Designing a minibinder against a cardiolipin synthase N-terminal domain-containing protein

The target is a cardiolipin synthase N-terminal domain-containing protein from Planococcaceae.

Target sequence: MGKKKNDSSMVGKAVTVAETALTLYTLQDVAKQKDFKMGNKLIWTPIVTFGKFVGPAAYYMFGRKSK

Starting binder sequence: DEIFARFRRRATRAIIRLFELILGRPPPERYYRKVERVFDLLERGDYRGAEREAFAPEPGMSPDEYIVLANLLVVAIRAAAALRLLLQ

Computed backbone of the complex, before any changes:
């Protein structure tokens, strides 16, 4: 029983909050873009919503235009 | 209680704004009722019910509108869950 229950719960909470914050930030960025390197708003919206950390990473790498 | 009410108001405005930014027009008023139903369920702690409502189609909803609104509602459900965790 000597497991670190609070530490495990804190990590899970931190991951959930971080994923949510990144998703929110990235969706706002997708919604504001007029043009994309690849795809469009309709393709990137579900990728970012359901892709946890990977979805936003893919958007910034392959979807978002530089500068 | 008051914190959730503020969250609900801000999230509702964000959903409407993001819907408009993505699709180029605001959601029809009938979709506002769906947003309200989702938040009513979230206030009761019924996250599975809120998810079911988020994915339930509305009469006359185009595939594009469905994709966008369902995604925004799912994000709102996740945000509500995260707020609850922060308040513990």
């Amino acid at each position: 029983m000597g497991k670190k229950k609070n530490d495990s719960s804190m990590v899970g909470k931190a991951v959930t909050v971080a994923e949510t914050a990144l998703t929110l930030y990235t969706l706002q960025d997708v919604a504001k873009q007029k043009d994309f390197k690849m795809g469009n708003k309709l393709i990137w919206t579900p990728i970012v919503t359901f892709g946890k950390f990977v979805g936003p990473a893919a958007y910034y790498m392959f979807g978002r235009k530089s500068k | 209680d008051e914190i959730f009410a503020r969250f609900r108001r801000r999230a509702t405005r964000a959903i409407i704004r993001l819907f408009e930014l993505i699709l180029g027009r605001p959601p029809p008023e009938r979709y506002y009722r769906k947003v309200e139903r989702v938040f009513d369920l979230l206030e009761r702690g019924d996250y599975r019910g809120a998810e079911r409502e988020a994915f339930a189609p509305e009469p006359g909803m185009s595939p594009d509108e469905y994709i966008v609104l369902a995604n925004l509602l799912v994000v709102a459900i996740r945000a509500a869950a995260a707020l609850r965790l922060l308040l513990q």

All structures and binding outcomes here are computer predictions, and none has been measured.

Step 1 makes two mutations in binder helix 4, p.Asn71Trp and p.Leu86Trp. Asn71 rests against target Thr45, Pro46 and Thr49, hydrogen bonding to the last, while Leu86 meets target Val17. The pair is likely a large setback for predicted binding. No reliable bound structure emerges, so the new contacts are unknown. One or both tryptophans may be too bulky to fit, and the starting design remains the incumbent, the best so far.

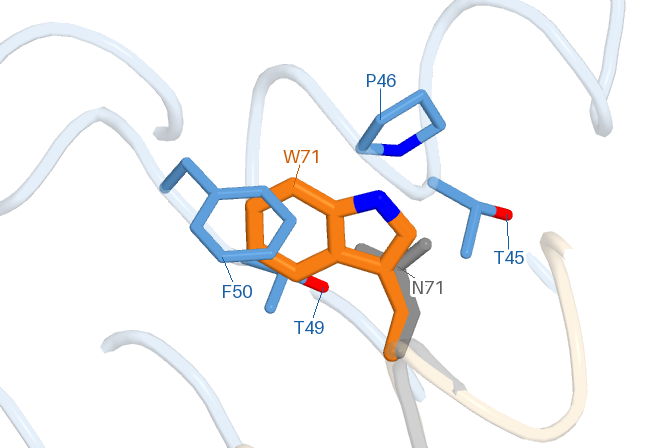
Mutation p.Asn71Trp is overlaid on the earlier pose near target Thr45, Pro46, Thr49 and Phe50, with the old side chain gray, the new one orange and target residues blue. Dashes in these pictures mark polar contacts in a single prediction; the text counts only contacts that most of the models share.

Step 2 combines p.Ile22Thr in helix 1 with p.Leu86Ile. Binder Ile22 lies against target Ala31 and Lys41, and Leu86 against target Val17. Against the target, the prediction is a steep regression from the incumbent. The binder cannot be placed with confidence. Threonine offers less nonpolar surface and isoleucine branches closer to the backbone than leucine, so either could spoil the fit.

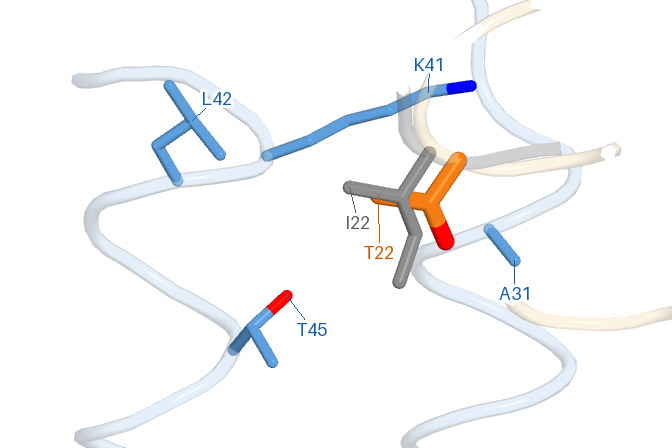
Mutation p.Ile22Thr is shown with target Ala31, Lys41, Leu42 and Thr45.

Step 3 tries p.Leu18Gln in helix 1 and p.Arg78Gln in helix 4. Leu18 contacts target Gln28, while Arg78 leans on target Thr23 and hydrogen bonds to it and to the backbone of target Thr49. Predicted binding under these mutations is severely impaired. The bound arrangement is uncertain, but losing leucine's nonpolar surface or arginine's reach and charge could be responsible.

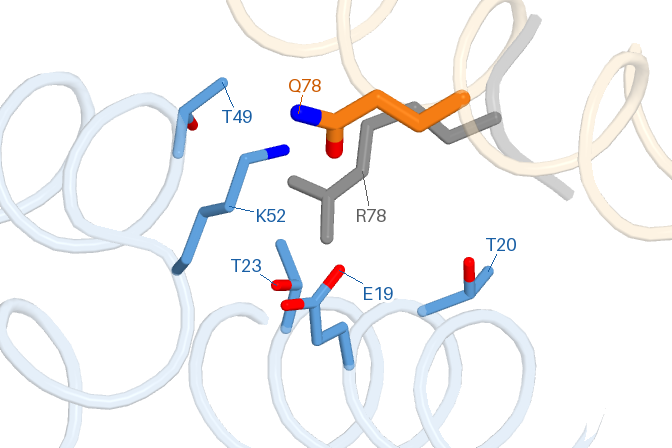
Mutation p.Arg78Gln appears among target Glu19, Thr20, Thr23, Thr49 and Lys52.

Step 4 pairs p.Tyr47Phe in helix 3 with p.Val75Ala in helix 4. Tyr47 has no lasting contact with the target, whereas Val75 presses on target Leu24, Leu27 and Thr49. Introduced into this binder, the pair is a predicted improvement, and both mutations carry forward. Phe47 stays off the interface, Ala75 only grazes valine's former partners, and binder Arg78 gains contact with target Thr20. A smaller residue 75 may let the helix settle better, though the two mutations' effects are not separated.

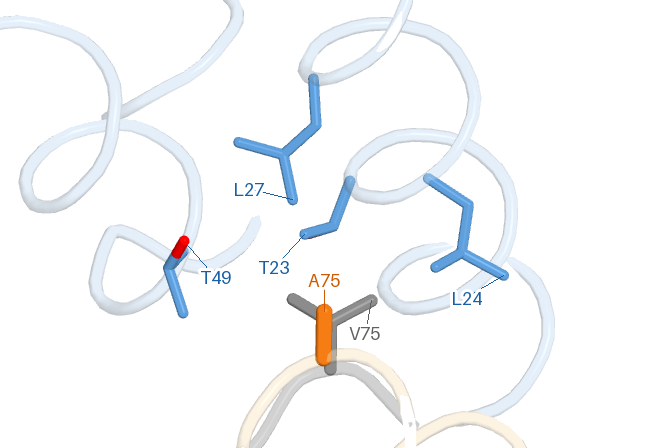
Mutation p.Val75Ala faces target Thr23, Leu24, Leu27 and Thr49.

Step 5 alters helix 4 with p.Ala79Leu and p.Leu85Met. Ala79 lightly brushes target Thr20 and Leu24, and Leu85 sits against target Lys13 and Thr16. This variant shows a large loss in computed affinity, with no dependable structure of the complex. Leucine may overfill the space at 79, although methionine at 85 could also contribute.

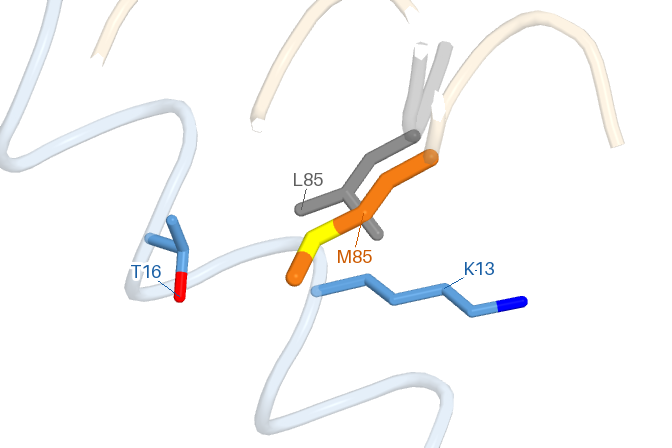
Mutation p.Leu85Met is drawn beside target Lys13 and Thr16.

Step 6 brings p.Glu51Arg in helix 3 together with p.Arg78Lys. Glu51 makes no persistent target contact. Arg78 touches target Thr20 and Thr23, with hydrogen bonds to Thr23 and the Thr49 backbone. The direction of predicted binding is upward, and both mutations join the incumbent. Lys78 keeps those hydrogen bonds and forms a salt bridge with target Glu19, while Arg51 just reaches target Phe50. The new charge pair is a plausible reason, but neither mutation is tested alone.

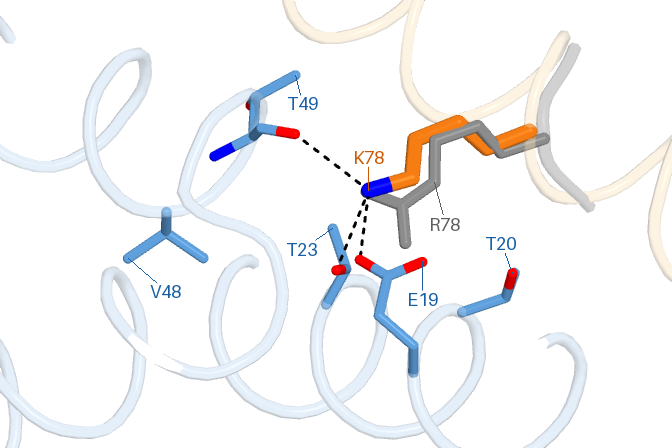
Mutation p.Arg78Lys is shown with target Glu19, Thr20, Thr23, Val48 and Thr49.

Step 7 applies p.Leu18Gln and p.Arg51Gln, replacing the leucine against target Gln28 and the arginine that skims target Phe50. The combination is likely a major setback for modelled binding, and its placement on the target is unresolved. Both variants carrying Gln18 fare badly, which suggests a need for leucine's nonpolar packing, though each includes a second mutation.

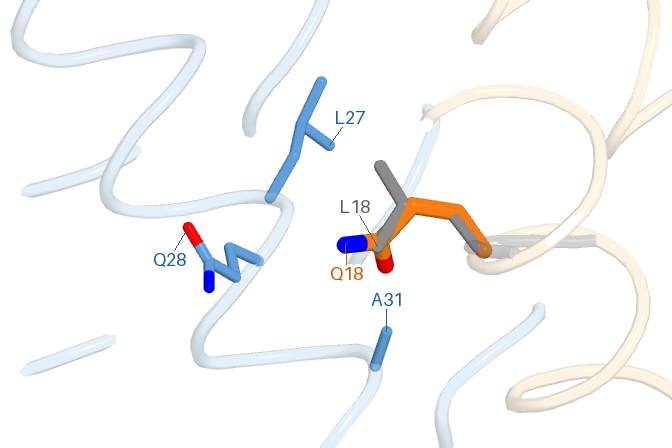
Mutation p.Leu18Gln appears beside target Leu27, Gln28 and Ala31.

Step 8 makes p.Asn71Ser alone. In the incumbent, Asn71 lies against target Thr45, Pro46 and Thr49, without its original hydrogen bond. The prediction is an improvement on the incumbent, so the serine is kept. Ser71 holds on to target Thr45 and Thr49 and gives up Pro46. A smaller polar side chain probably suits the close approach of the two helices here.

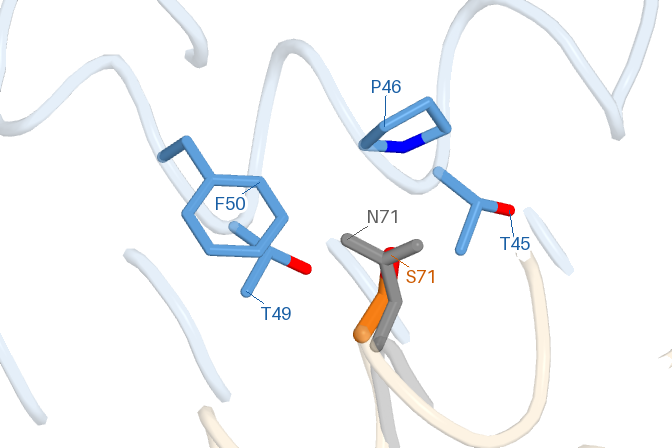
Mutation p.Asn71Ser faces target Thr45, Pro46, Thr49 and Phe50.

Step 9 tests p.Ala75Leu, where the alanine makes only glancing contact with target Leu24, Leu27 and Thr49. Expected binding under this mutation is impaired, and Ala75 stays. Leu75 presses on target Thr23 and Leu24, but binder Lys78 loses its hydrogen bond to target Thr23. Added bulk seems to buy local packing at a neighbour's expense, consistent with the earlier gain when valine was trimmed.

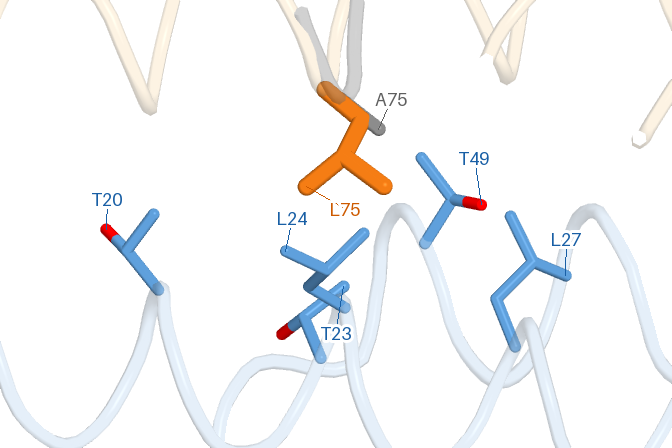
Mutation p.Ala75Leu is drawn with target Thr20, Thr23, Leu24, Leu27 and Thr49.

Step 10 joins p.Leu23Phe in helix 1 to p.Ala79Met. Binder Leu23 scarcely reaches target Leu42, and Ala79 now nestles against target Leu24. Introduced together, they are a large setback for predicted binding. No trustworthy complex results. As in step 5, enlarging residue 79 may cause crowding, but the phenylalanine cannot be ruled out.

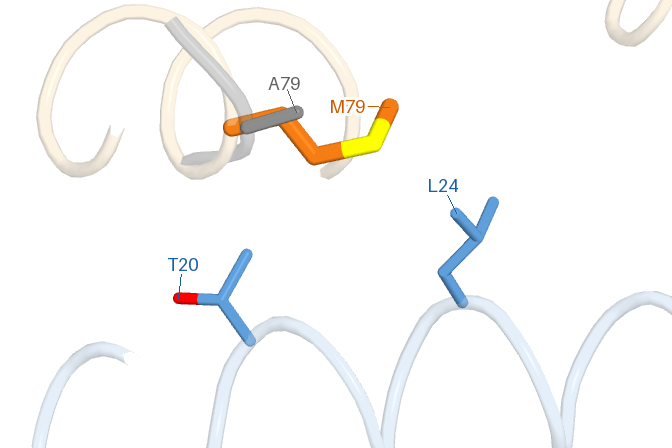
Mutation p.Ala79Met appears next to target Thr20 and Leu24.

Step 11 makes p.Phe55Leu in helix 3, where the binder's ring lies against target Phe50. This variant shows essentially no change in computed affinity, and the incumbent keeps Phe55. Leu55 only brushes target Phe50, while binder Lys78 gains packing against target Thr23. Either these shifts offset each other or the ring contact contributes little.

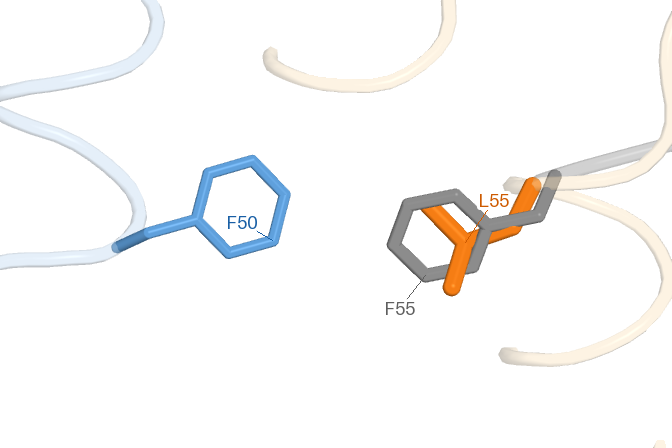
Mutation p.Phe55Leu is shown beside target Phe50.

Step 12 introduces p.Ser71Arg at the serine touching target Thr45 and Thr49. The direction of predicted binding is sharply downward. The binder has no well-defined position on the target, probably because a long, charged side chain cannot fit where serine does.

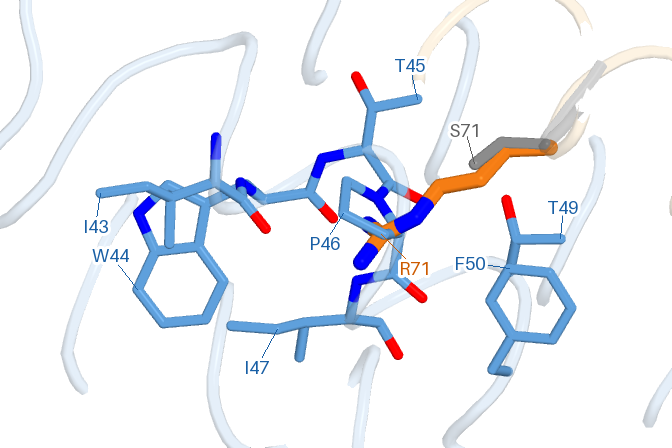
Mutation p.Ser71Arg is overlaid on the earlier pose, with target residues including Thr45, Pro46, Thr49 and Phe50.

Step 13 combines p.Leu18Val and p.Arg51Tyr. Leu18 rests on target Gln28, and Arg51 lies at the edge of target Phe50. The pair is likely a severe setback for predicted affinity. Val18 contacts target Ala31 instead of Gln28, and Tyr51 finds no stable partner on the target. Valine may be too short to stand in for leucine, though removing Arg51 could also matter.

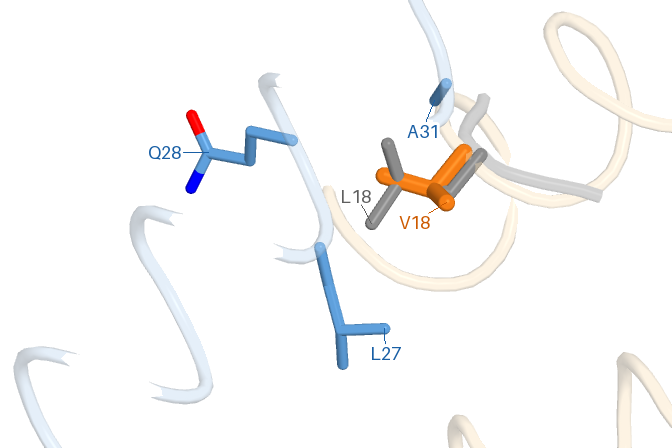
Mutation p.Leu18Val is drawn with target Leu27, Gln28 and Ala31.

Step 14 tries p.Ser71Phe, again replacing the serine against target Thr45 and Thr49. The modelled result is a large regression from the incumbent. Phe71 reaches target Pro46, Thr49 and Phe50 but leaves Thr45. Despite these nonpolar contacts, the ring probably keeps the helices from seating closely, as tryptophan and arginine may do.

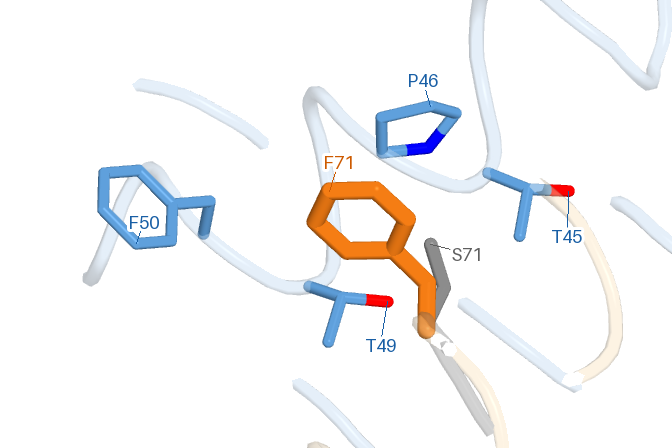
Mutation p.Ser71Phe faces target Thr45, Pro46, Thr49 and Phe50.

Step 15 pairs p.Phe55Tyr with the reversion p.Ser71Asn. Phe55 contacts target Phe50, and Ser71 contacts target Thr45 and Thr49. Predicted binding under the pair is greatly impaired. Tyr55 still meets target Phe50, and Asn71 adds target Pro46 and a hydrogen bond to Thr49, so the contacts do not explain the loss. Step 8 suggests that asparagine accounts for some of it, and the tyrosine hydroxyl may add a cost.

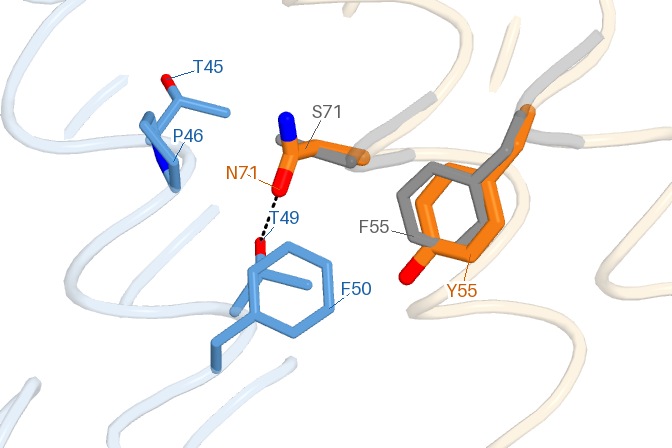
Mutations p.Ser71Asn and p.Phe55Tyr appear with target Thr45, Pro46, Thr49 and Phe50.

Step 16 makes p.Leu18Phe and, in helix 4, p.Ile67Ala. Leu18 touches target Gln28, while Ile67 covers target Pro46. In this binder, the pair is a major setback for computed binding. Phe18 retains target Gln28 and adds Ala31, but Ala67 loses steady contact with the target. Uncovering the proline is a plausible cause, though the larger ring at 18 may also fit poorly.

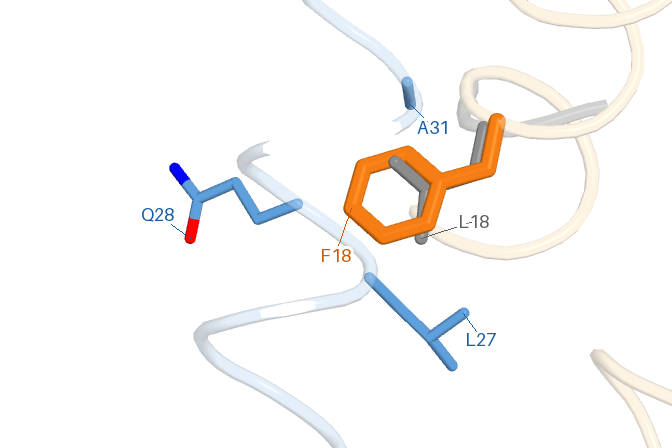
Mutation p.Leu18Phe is shown near target Leu27, Gln28 and Ala31.

Step 17 combines p.Leu21Tyr in helix 1 with p.Leu86Phe. Leu21 lies against target Ala31 and makes a backbone hydrogen bond to target Lys41, while Leu86 meets target Val17. The variant shows a large loss in predicted affinity. Tyr21 preserves both interactions, whereas Phe86 no longer holds against the target. The lost Val17 contact is the visible suspect, but the tyrosine may share the blame.

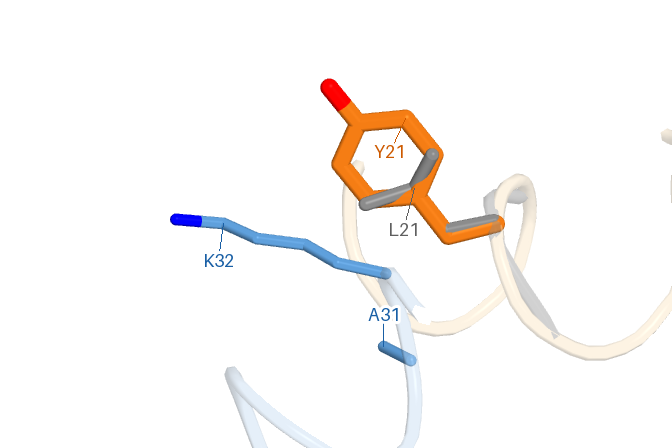
Mutation p.Leu21Tyr appears beside target Ala31 and Lys32.

Step 18 makes p.Glu2Asp in helix 1, at a residue with no sustained target contact. Predicted binding moves in neither direction to any real extent, and the incumbent stands. Asp2 is also away from the interface and keeps the same charge, which probably explains the result.

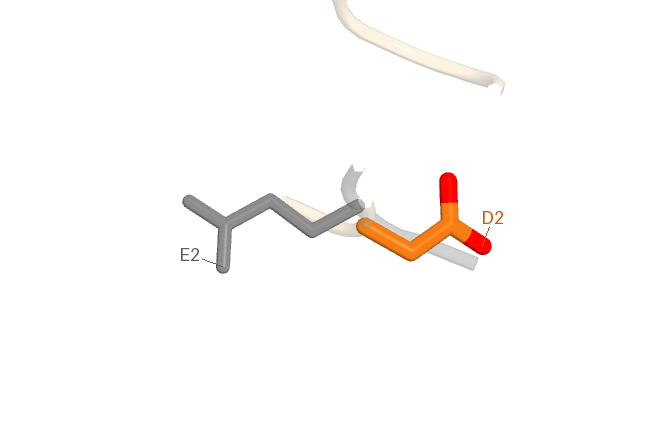
Mutation p.Glu2Asp is shown with no target residue near enough to draw.

The best design overall is the incumbent from step 8, carrying p.Tyr47Phe, p.Glu51Arg, p.Asn71Ser, p.Val75Ala and p.Arg78Lys. Its predicted binding is far better than that of the start, and its interface is modelled with confidence.

Final binder sequence: DEIFARFRRRATRAIIRLFELILGRPPPERYYRKVERVFDLLERGDFRGARREAFAPEPGMSPDEYIVLASLLVAAIKAAAALRLLLQ

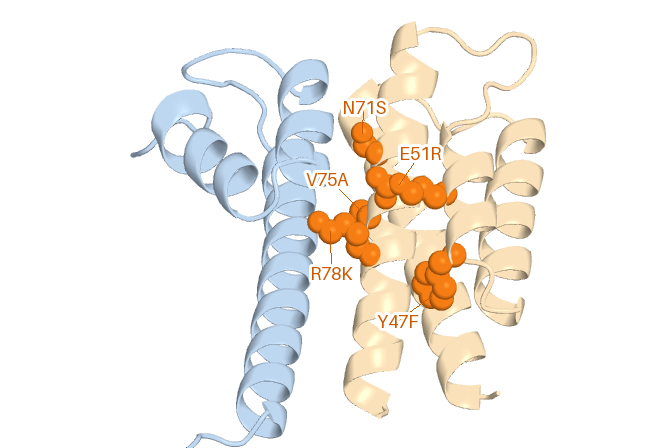
The final complex shows the target in pale blue and the binder in pale orange, with side chains that differ from the start as orange spheres.

Against this target, the predictions favor a binder whose helix 4 carries most of the interface and keeps small side chains at its centre: serine at 71 against target Thr45 and Thr49, and alanines at 75 and 79 near target Leu24. Single mutations support this at 71 and 75, while the evidence at 79 comes only from pairs. They also favor the design with lysine at 78, where a flexible, positive side chain reaches target Glu19, Thr23 and the Thr49 backbone.

Around that centre, the favored contacts come mostly from aliphatic side chains. Binder Leu18, Leu21 and Ile22 cover target Gln28, Ala31 and Lys41, binder Ile67 covers target Pro46, and binder Leu85 and Leu86 meet target Lys13, Thr16 and Val17. All six are varied only in pairs, so their individual importance is inferred. Binder Asp64, Val74, Ala82 and Gln88 also make contact but remain untested, and position 55 accepts phenylalanine or leucine beside target Phe50. The predictions argue against bulk at 71, 75 and probably 79, and more tentatively against making the flanking aliphatic residues shorter, polar or aromatic. They favor a close fit over simply adding contacts.